Target: a bacterial transposase of the IS116/IS110/IS902 family.

Target sequence: MKANYSYYITTDRLKRQQQRREELVATLSNEKKRLHHSQTNIDKESIERHIDFLEKEIKIIDKALNKTITTDKDLDEKANILETIPGIGKCLATKLVSFLPELGDRSYSSNQLSALVGIAPYAADSGKKQGKRFIRGGRKIPRDALYMAVLAGKKWFLYLKECYDRLVGKYKPKKVAIVACMRKLLELAHKLIQQKRSFVKSIKNEYKMTKKLA

Starting minibinder: MDDYSDDEYFREFDKLDKEFDELEEKGVPPIEIVKKQESLKYLPGEFRDFFEDLKEFFKKYLD

All structures and binding outcomes here are computer predictions, not measurements.

## Design 1: position 24

What does Glu24→Lys, a charge reversal in the binder's first helix, do to the starting design?

Result: It scores about level, so the starting design remains the current lead. Glutamate hydrogen-bonds to target Trp156, whereas lysine rests against that residue and Lys155. Binder Leu54 loses its Trp156 contact, and the changes appear to cancel.

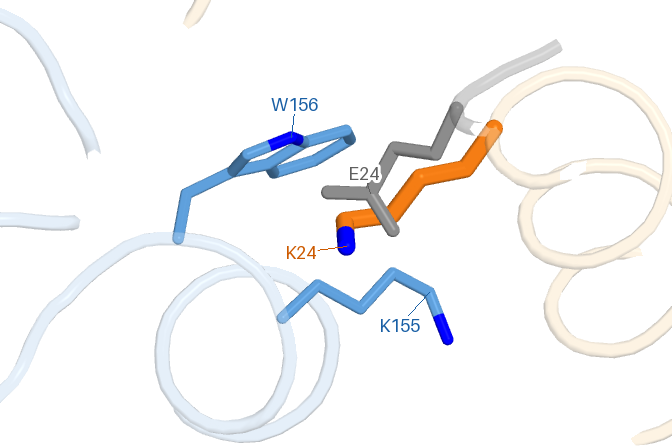
Glu24→Lys beside target Lys155 and Trp156, with the old side chain gray, the new one orange and target residues blue. These views use one predicted model apiece and draw its polar contacts as dashes; some don't hold up in repeat predictions, and the text doesn't count them.

## Design 2: positions 10, 21 and 44

How does the binder fare with Phe10→Asp and Asp21→Trp in helix 1, plus Pro44→Tyr in a loop?

Result: It scores below the current lead and is dropped. Phe10 lay against target Tyr147 and Lys175, Asp21 formed a salt bridge with target Lys155, and Pro44 grazed target Ser29. The variant cannot be placed reliably. Losing a hydrophobic contact and a charge pair could hurt, but no substitution can be singled out.

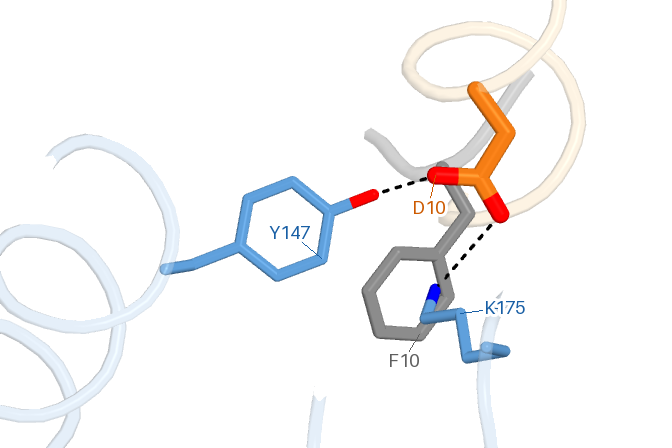
Phe10→Asp with target Tyr147 and Lys175.

## Design 3: position 14

Does one extra methylene matter, as in Asp14→Glu in binder helix 1?

Result: The substitution is predicted to strengthen binding, and this design becomes the current lead. Aspartate had no consistent partner, while glutamate just reaches target Lys175. A longer acid may approach this lysine-rich patch more easily, though so light a contact explains little.

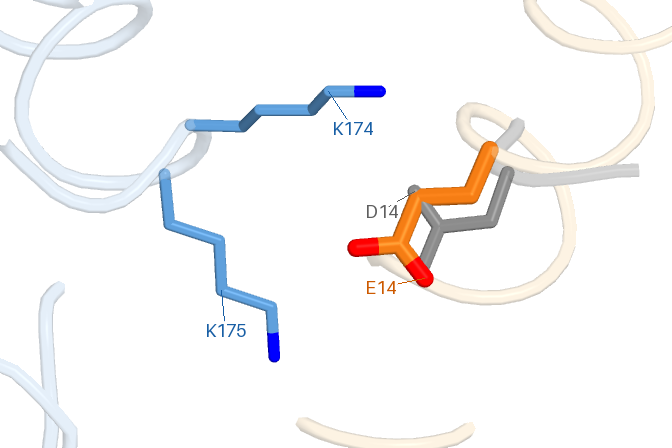
Asp14→Glu near target Lys174 and Lys175.

## Design 4: position 50

What follows from adding a hydroxyl through Phe50→Tyr in binder helix 3?

Result: Predicted binding is essentially unchanged, and phenylalanine stays. The ring keeps target Met148 and trades Ala152 for Leu151. Elsewhere, binder Phe10 gains contact with target Ile178, while binder Tyr9 loses its hydrogen bond to target Asp144.

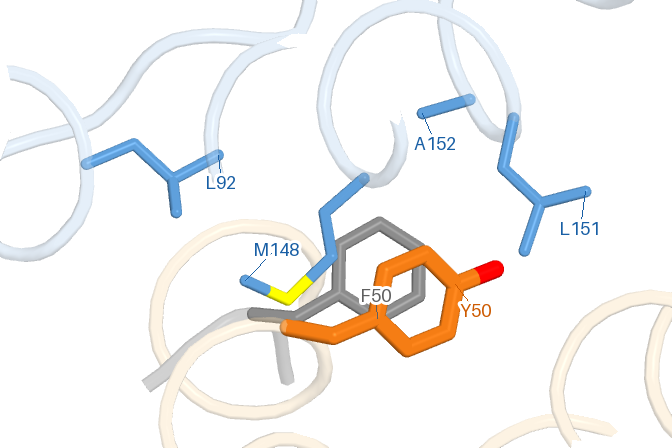
Phe50→Tyr among target Leu92, Met148, Leu151 and Ala152.

## Design 5: position 10

What happens when Phe10→Leu puts a smaller hydrophobic side chain in binder helix 1?

Result: This design scores far above the current lead and replaces it. Phenylalanine touched target Phe134, Ile135, Tyr147 and Lys175. With leucine the binder shifts, settling position 10 against target Lys174 and Ile178. Binder Asp6 gains a backbone hydrogen bond with target Tyr147, while binder Tyr9 leaves target Asp144. The compact side chain probably lets the helix sit more favorably while keeping a nonpolar contact.

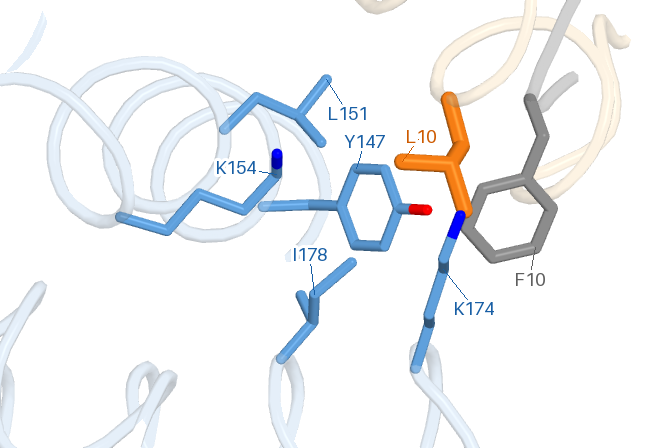
Phe10→Leu, with the old binder overlaid on the new pose, beside target Tyr147, Lys174 and Ile178.

## Design 6: positions 6, 45 and 54

What is the joint effect of Asp6→Gln in binder helix 1 and Gly45→Phe and Leu54→Val in helix 3?

Result: They are expected to reduce affinity sharply, and none is kept. Gln6 preserves the backbone hydrogen bond with target Tyr147, Val54 still meets target Trp156, and Phe45 presses on target Val25, which glycine only brushed. Binder Arg48 loses Val25, and binder Tyr42 loses target Lys33. The new ring may displace its neighbors, but its effect is not isolated.

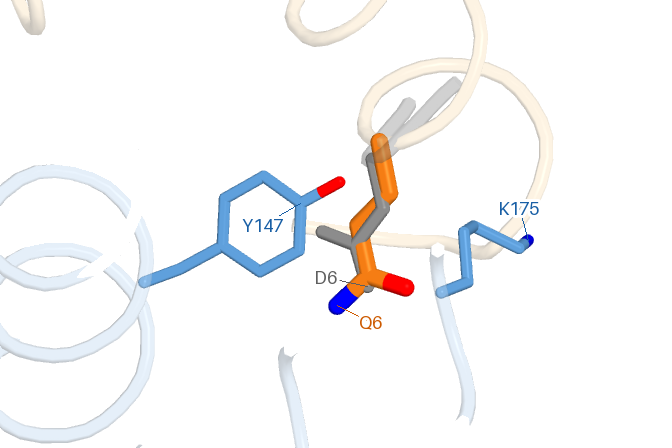
Asp6→Gln with target Tyr147 and Lys175.

## Design 7: an amide at position 13

How does the polar substitution Phe13→Asn in binder helix 1 compare?

Result: It is predicted to weaken binding greatly, so the current lead stands. Phenylalanine spanned target Leu151, Lys154, Lys155 and Trp156, and the variant has no dependable bound structure. Asparagine is probably too small and polar for this surface, where even the lysines offer hydrocarbon stems.

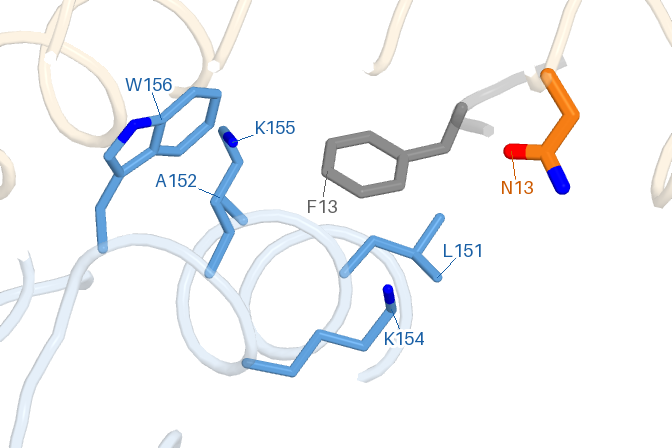
Phe13→Asn, overlaid on the earlier design's pose, with target Leu151, Lys154, Lys155 and Trp156.

## Design 8: position 53

What comes of Asp53→Ser, exchanging a carboxylate for a hydroxyl in binder helix 3?

Result: The design scores far below the current lead and is set aside. Aspartate hydrogen-bonded to the backbone of target Lys90, Cys91 and Leu92, but serine bonds to that of Gly89 instead. These residues mark the start of a target helix, where exposed backbone NH groups and the helix dipole likely favor a negative charge.

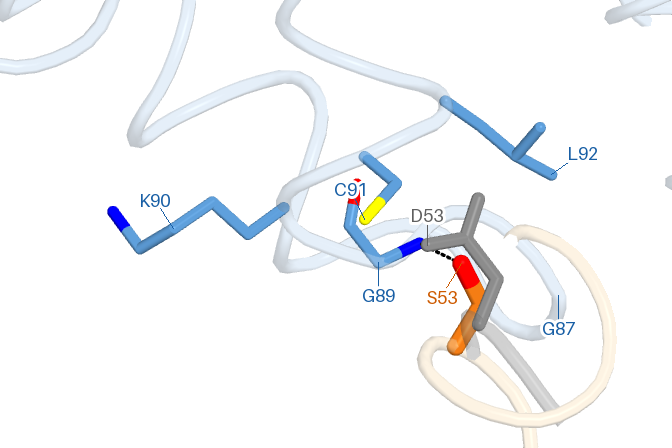
Asp53→Ser beside target Gly89, Lys90, Cys91 and Leu92.

## Design 9: an acid at position 13

With target lysines nearby, what does Phe13→Asp do in binder helix 1?

Result: A steep fall in affinity is expected, and Phe13 stays. As with asparagine, no trustworthy placement emerges. Any attraction to target Lys154 and Lys155 seems unable to replace the ring's nonpolar contact with them and with Leu151 and Trp156.

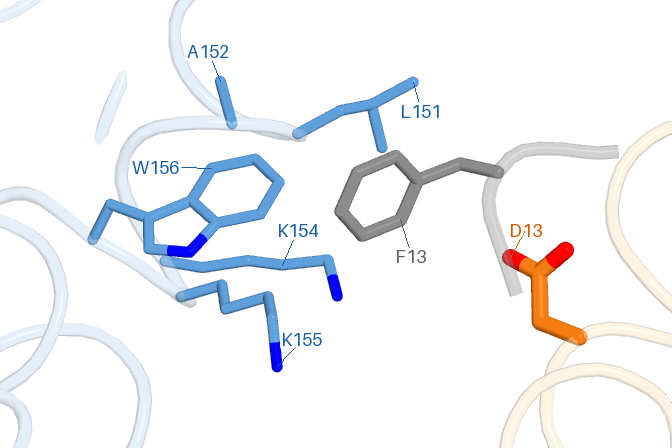
Phe13→Asp, overlaid on the earlier design's pose, with target Leu151, Lys154, Lys155 and Trp156.

## Design 10: position 42

How does another ring-to-acid substitution, Tyr42→Asp, play out in a binder loop?

Result: It scores on a par with the current lead and is not adopted. Tyrosine leaned on target Lys32 and Lys33, whereas aspartate touches and hydrogen-bonds to target His36. This loop position apparently can swap partners at little cost.

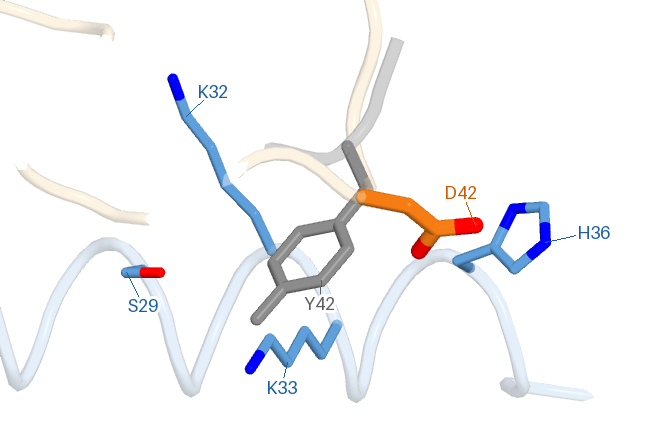
Tyr42→Asp near target Ser29, Lys32, Lys33 and His36.

## Design 11: position 46

What is the effect of Glu46→His, early in binder helix 3?

Result: Histidine is predicted to boost binding and joins the current lead. Glutamate formed a salt bridge with target Lys95 but also sat near the target's acidic Glu22 and Asp144. Histidine keeps the contact with target Met148 and hydrogen-bonds to Asp144. Relief of repulsion, along with the new contact, plausibly outweighs the lost bridge.

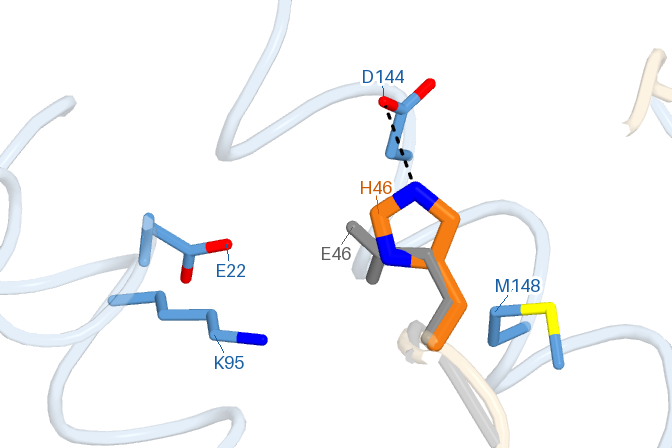
Glu46→His among target Glu22, Lys95, Asp144 and Met148.

## Design 12: position 50 again

With Leu10 and His46 now in the binder, how does Phe50→Tyr fare?

Result: This time it is predicted to diminish binding, and it is left out. Tyrosine retains target Met148 and Ala152 and adds Leu151, but binder Asp6 loses its hold on target Tyr147. Since the substitution was neutral earlier, its cost seems to depend on how the rest of the binder sits.

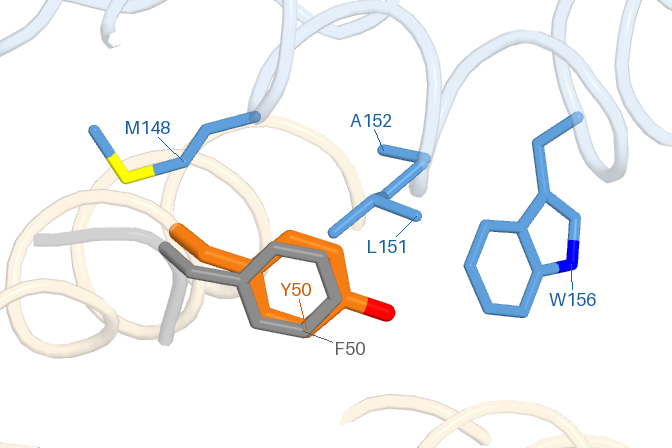
Phe50→Tyr with target Met148, Leu151, Ala152 and Trp156.

## Design 13: position 6

Does lengthening another acid in binder helix 1, Asp6→Glu, make a difference?

Result: Expected affinity holds steady, and Asp6 remains. Both acids lie against target Tyr147, share a backbone hydrogen bond with it and sit near the like charge of target Asp144. The extra reach finds no new partner.

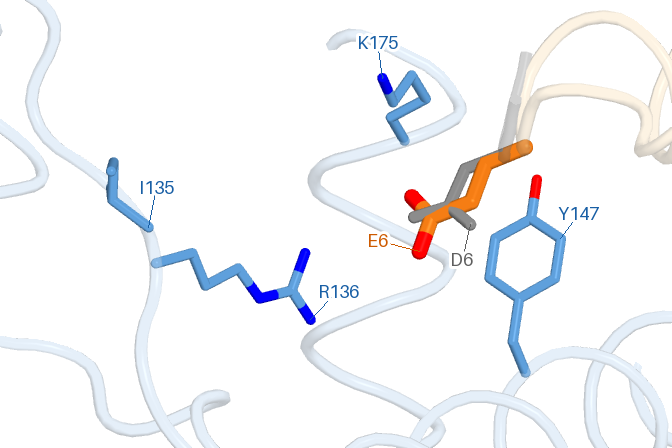
Asp6→Glu near target Ile135, Arg136, Tyr147 and Lys175.

## Design 14: positions 17, 24 and 50

What if Asp17→Glu and Glu24→Lys in binder helix 1 accompany Phe50→Tyr in helix 3?

Result: The combination scores far below the current lead and is discarded. Position 17 moves its salt bridge from target Lys155 to Lys154. Position 24 gives up a bridge with target Lys211 to touch Leu213 and Ala214, and Tyr50 loses target Met148. Binder Phe13 also parts from target Lys154, Lys155 and Trp156. That may be the main cost, though which substitution causes it is unclear.

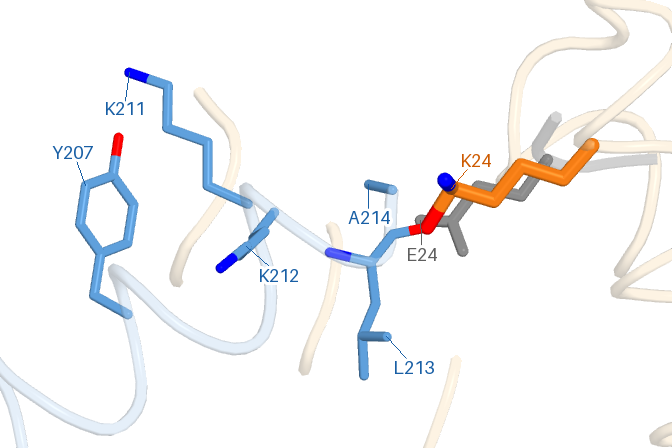
Glu24→Lys beside target Lys211, Leu213 and Ala214.

## Design 15: positions 6, 9 and 20

How do Asp6→Ala, Tyr9→Phe and Phe20→Tyr, all in binder helix 1, act together?

Result: They are predicted to weaken binding substantially, leaving the current lead in place. Phe9 adds target Tyr147 and Leu151 to its Met148 contact, and Tyr20 keeps target Lys155 and Trp156. However, Ala6 lacks the hydrogen bond with Tyr147, binder Phe13 loses Lys155 and Trp156, and binder Phe47 loses Met148. These losses may outweigh the gains, with no single substitution clearly responsible.

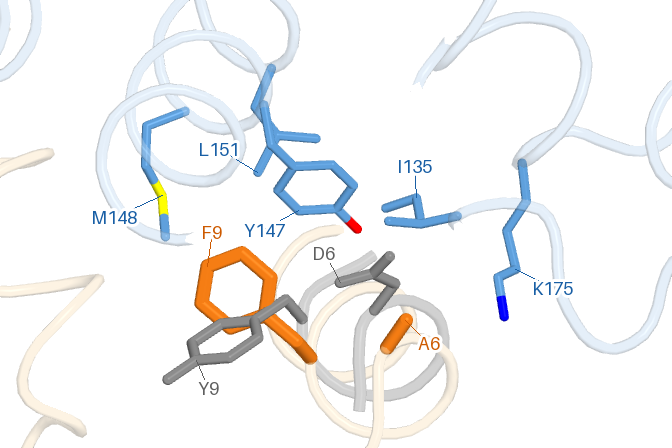
Tyr9→Phe and Asp6→Ala with target Tyr147, Met148, Leu151 and Lys175.

## Design 16: positions 9, 29 and 45

What happens with Tyr9→Leu in binder helix 1, Pro29→Lys in a loop and Gly45→Ser in helix 3?

Result: Together they are expected to enhance affinity, and all are kept. Leu9 reaches target Tyr147 as well as Met148, Ser45 sits against target Val25 where glycine only skimmed it, and position 29 still has no lasting target contact. Binder His46 loses its hydrogen bond to target Asp144. Closer packing at positions 9 and 45 may explain the gain, but the credit belongs to the set.

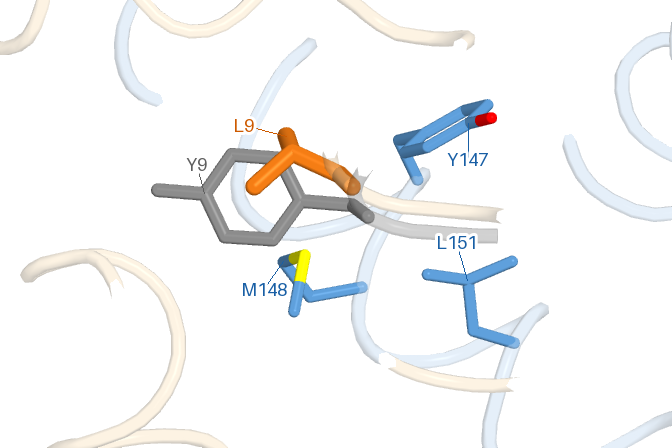
Tyr9→Leu beside target Tyr147, Met148 and Leu151.

## The best design

Design 16 is the best overall and scores far above the start. It carries Tyr9→Leu, Phe10→Leu, Asp14→Glu, Pro29→Lys, Gly45→Ser and Glu46→His.

Final sequence: MDDYSDDELLREFEKLDKEFDELEEKGVKPIEIVKKQESLKYLPSHFRDFFEDLKEFFKKYLD

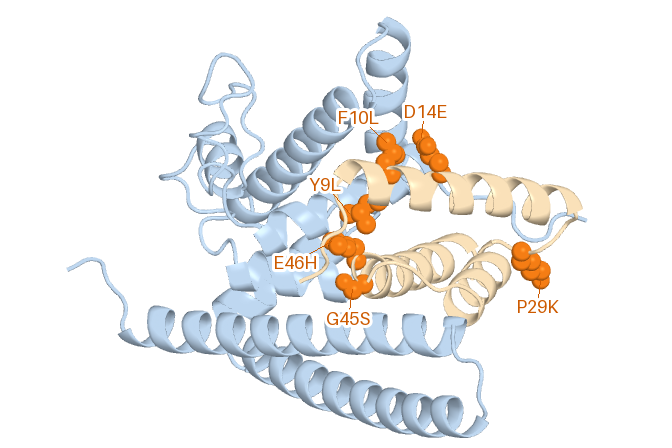
The final complex, with the target pale blue, the binder pale orange and side chains that differ from the start as orange spheres.

## What this target wants

The predictions favor two binder anchors: a large hydrophobic side chain at position 13, where phenylalanine covers the target surface from Leu151 to Trp156, and aspartate at 53, capping the target helix that begins at Lys90. In the modelled complex, binder Phe20, Leu54, Phe57 and Phe58 also surround target Trp156, while acids at binder positions 7, 14, 17 and 21 pair with target Lys175, Lys174 and Lys155.

Around this core, they favor leucine over phenylalanine at binder position 10, glutamate over aspartate at 14, and histidine over glutamate at 46, next to target Asp144. Leu9, Lys29 and Ser45 are supported only as a group.

They argue against small polar or acidic residues at 13, serine at 53, and combinations that pull Phe13 from its patch. Phenylalanine is the safer choice at 50, where tyrosine is neutral at best.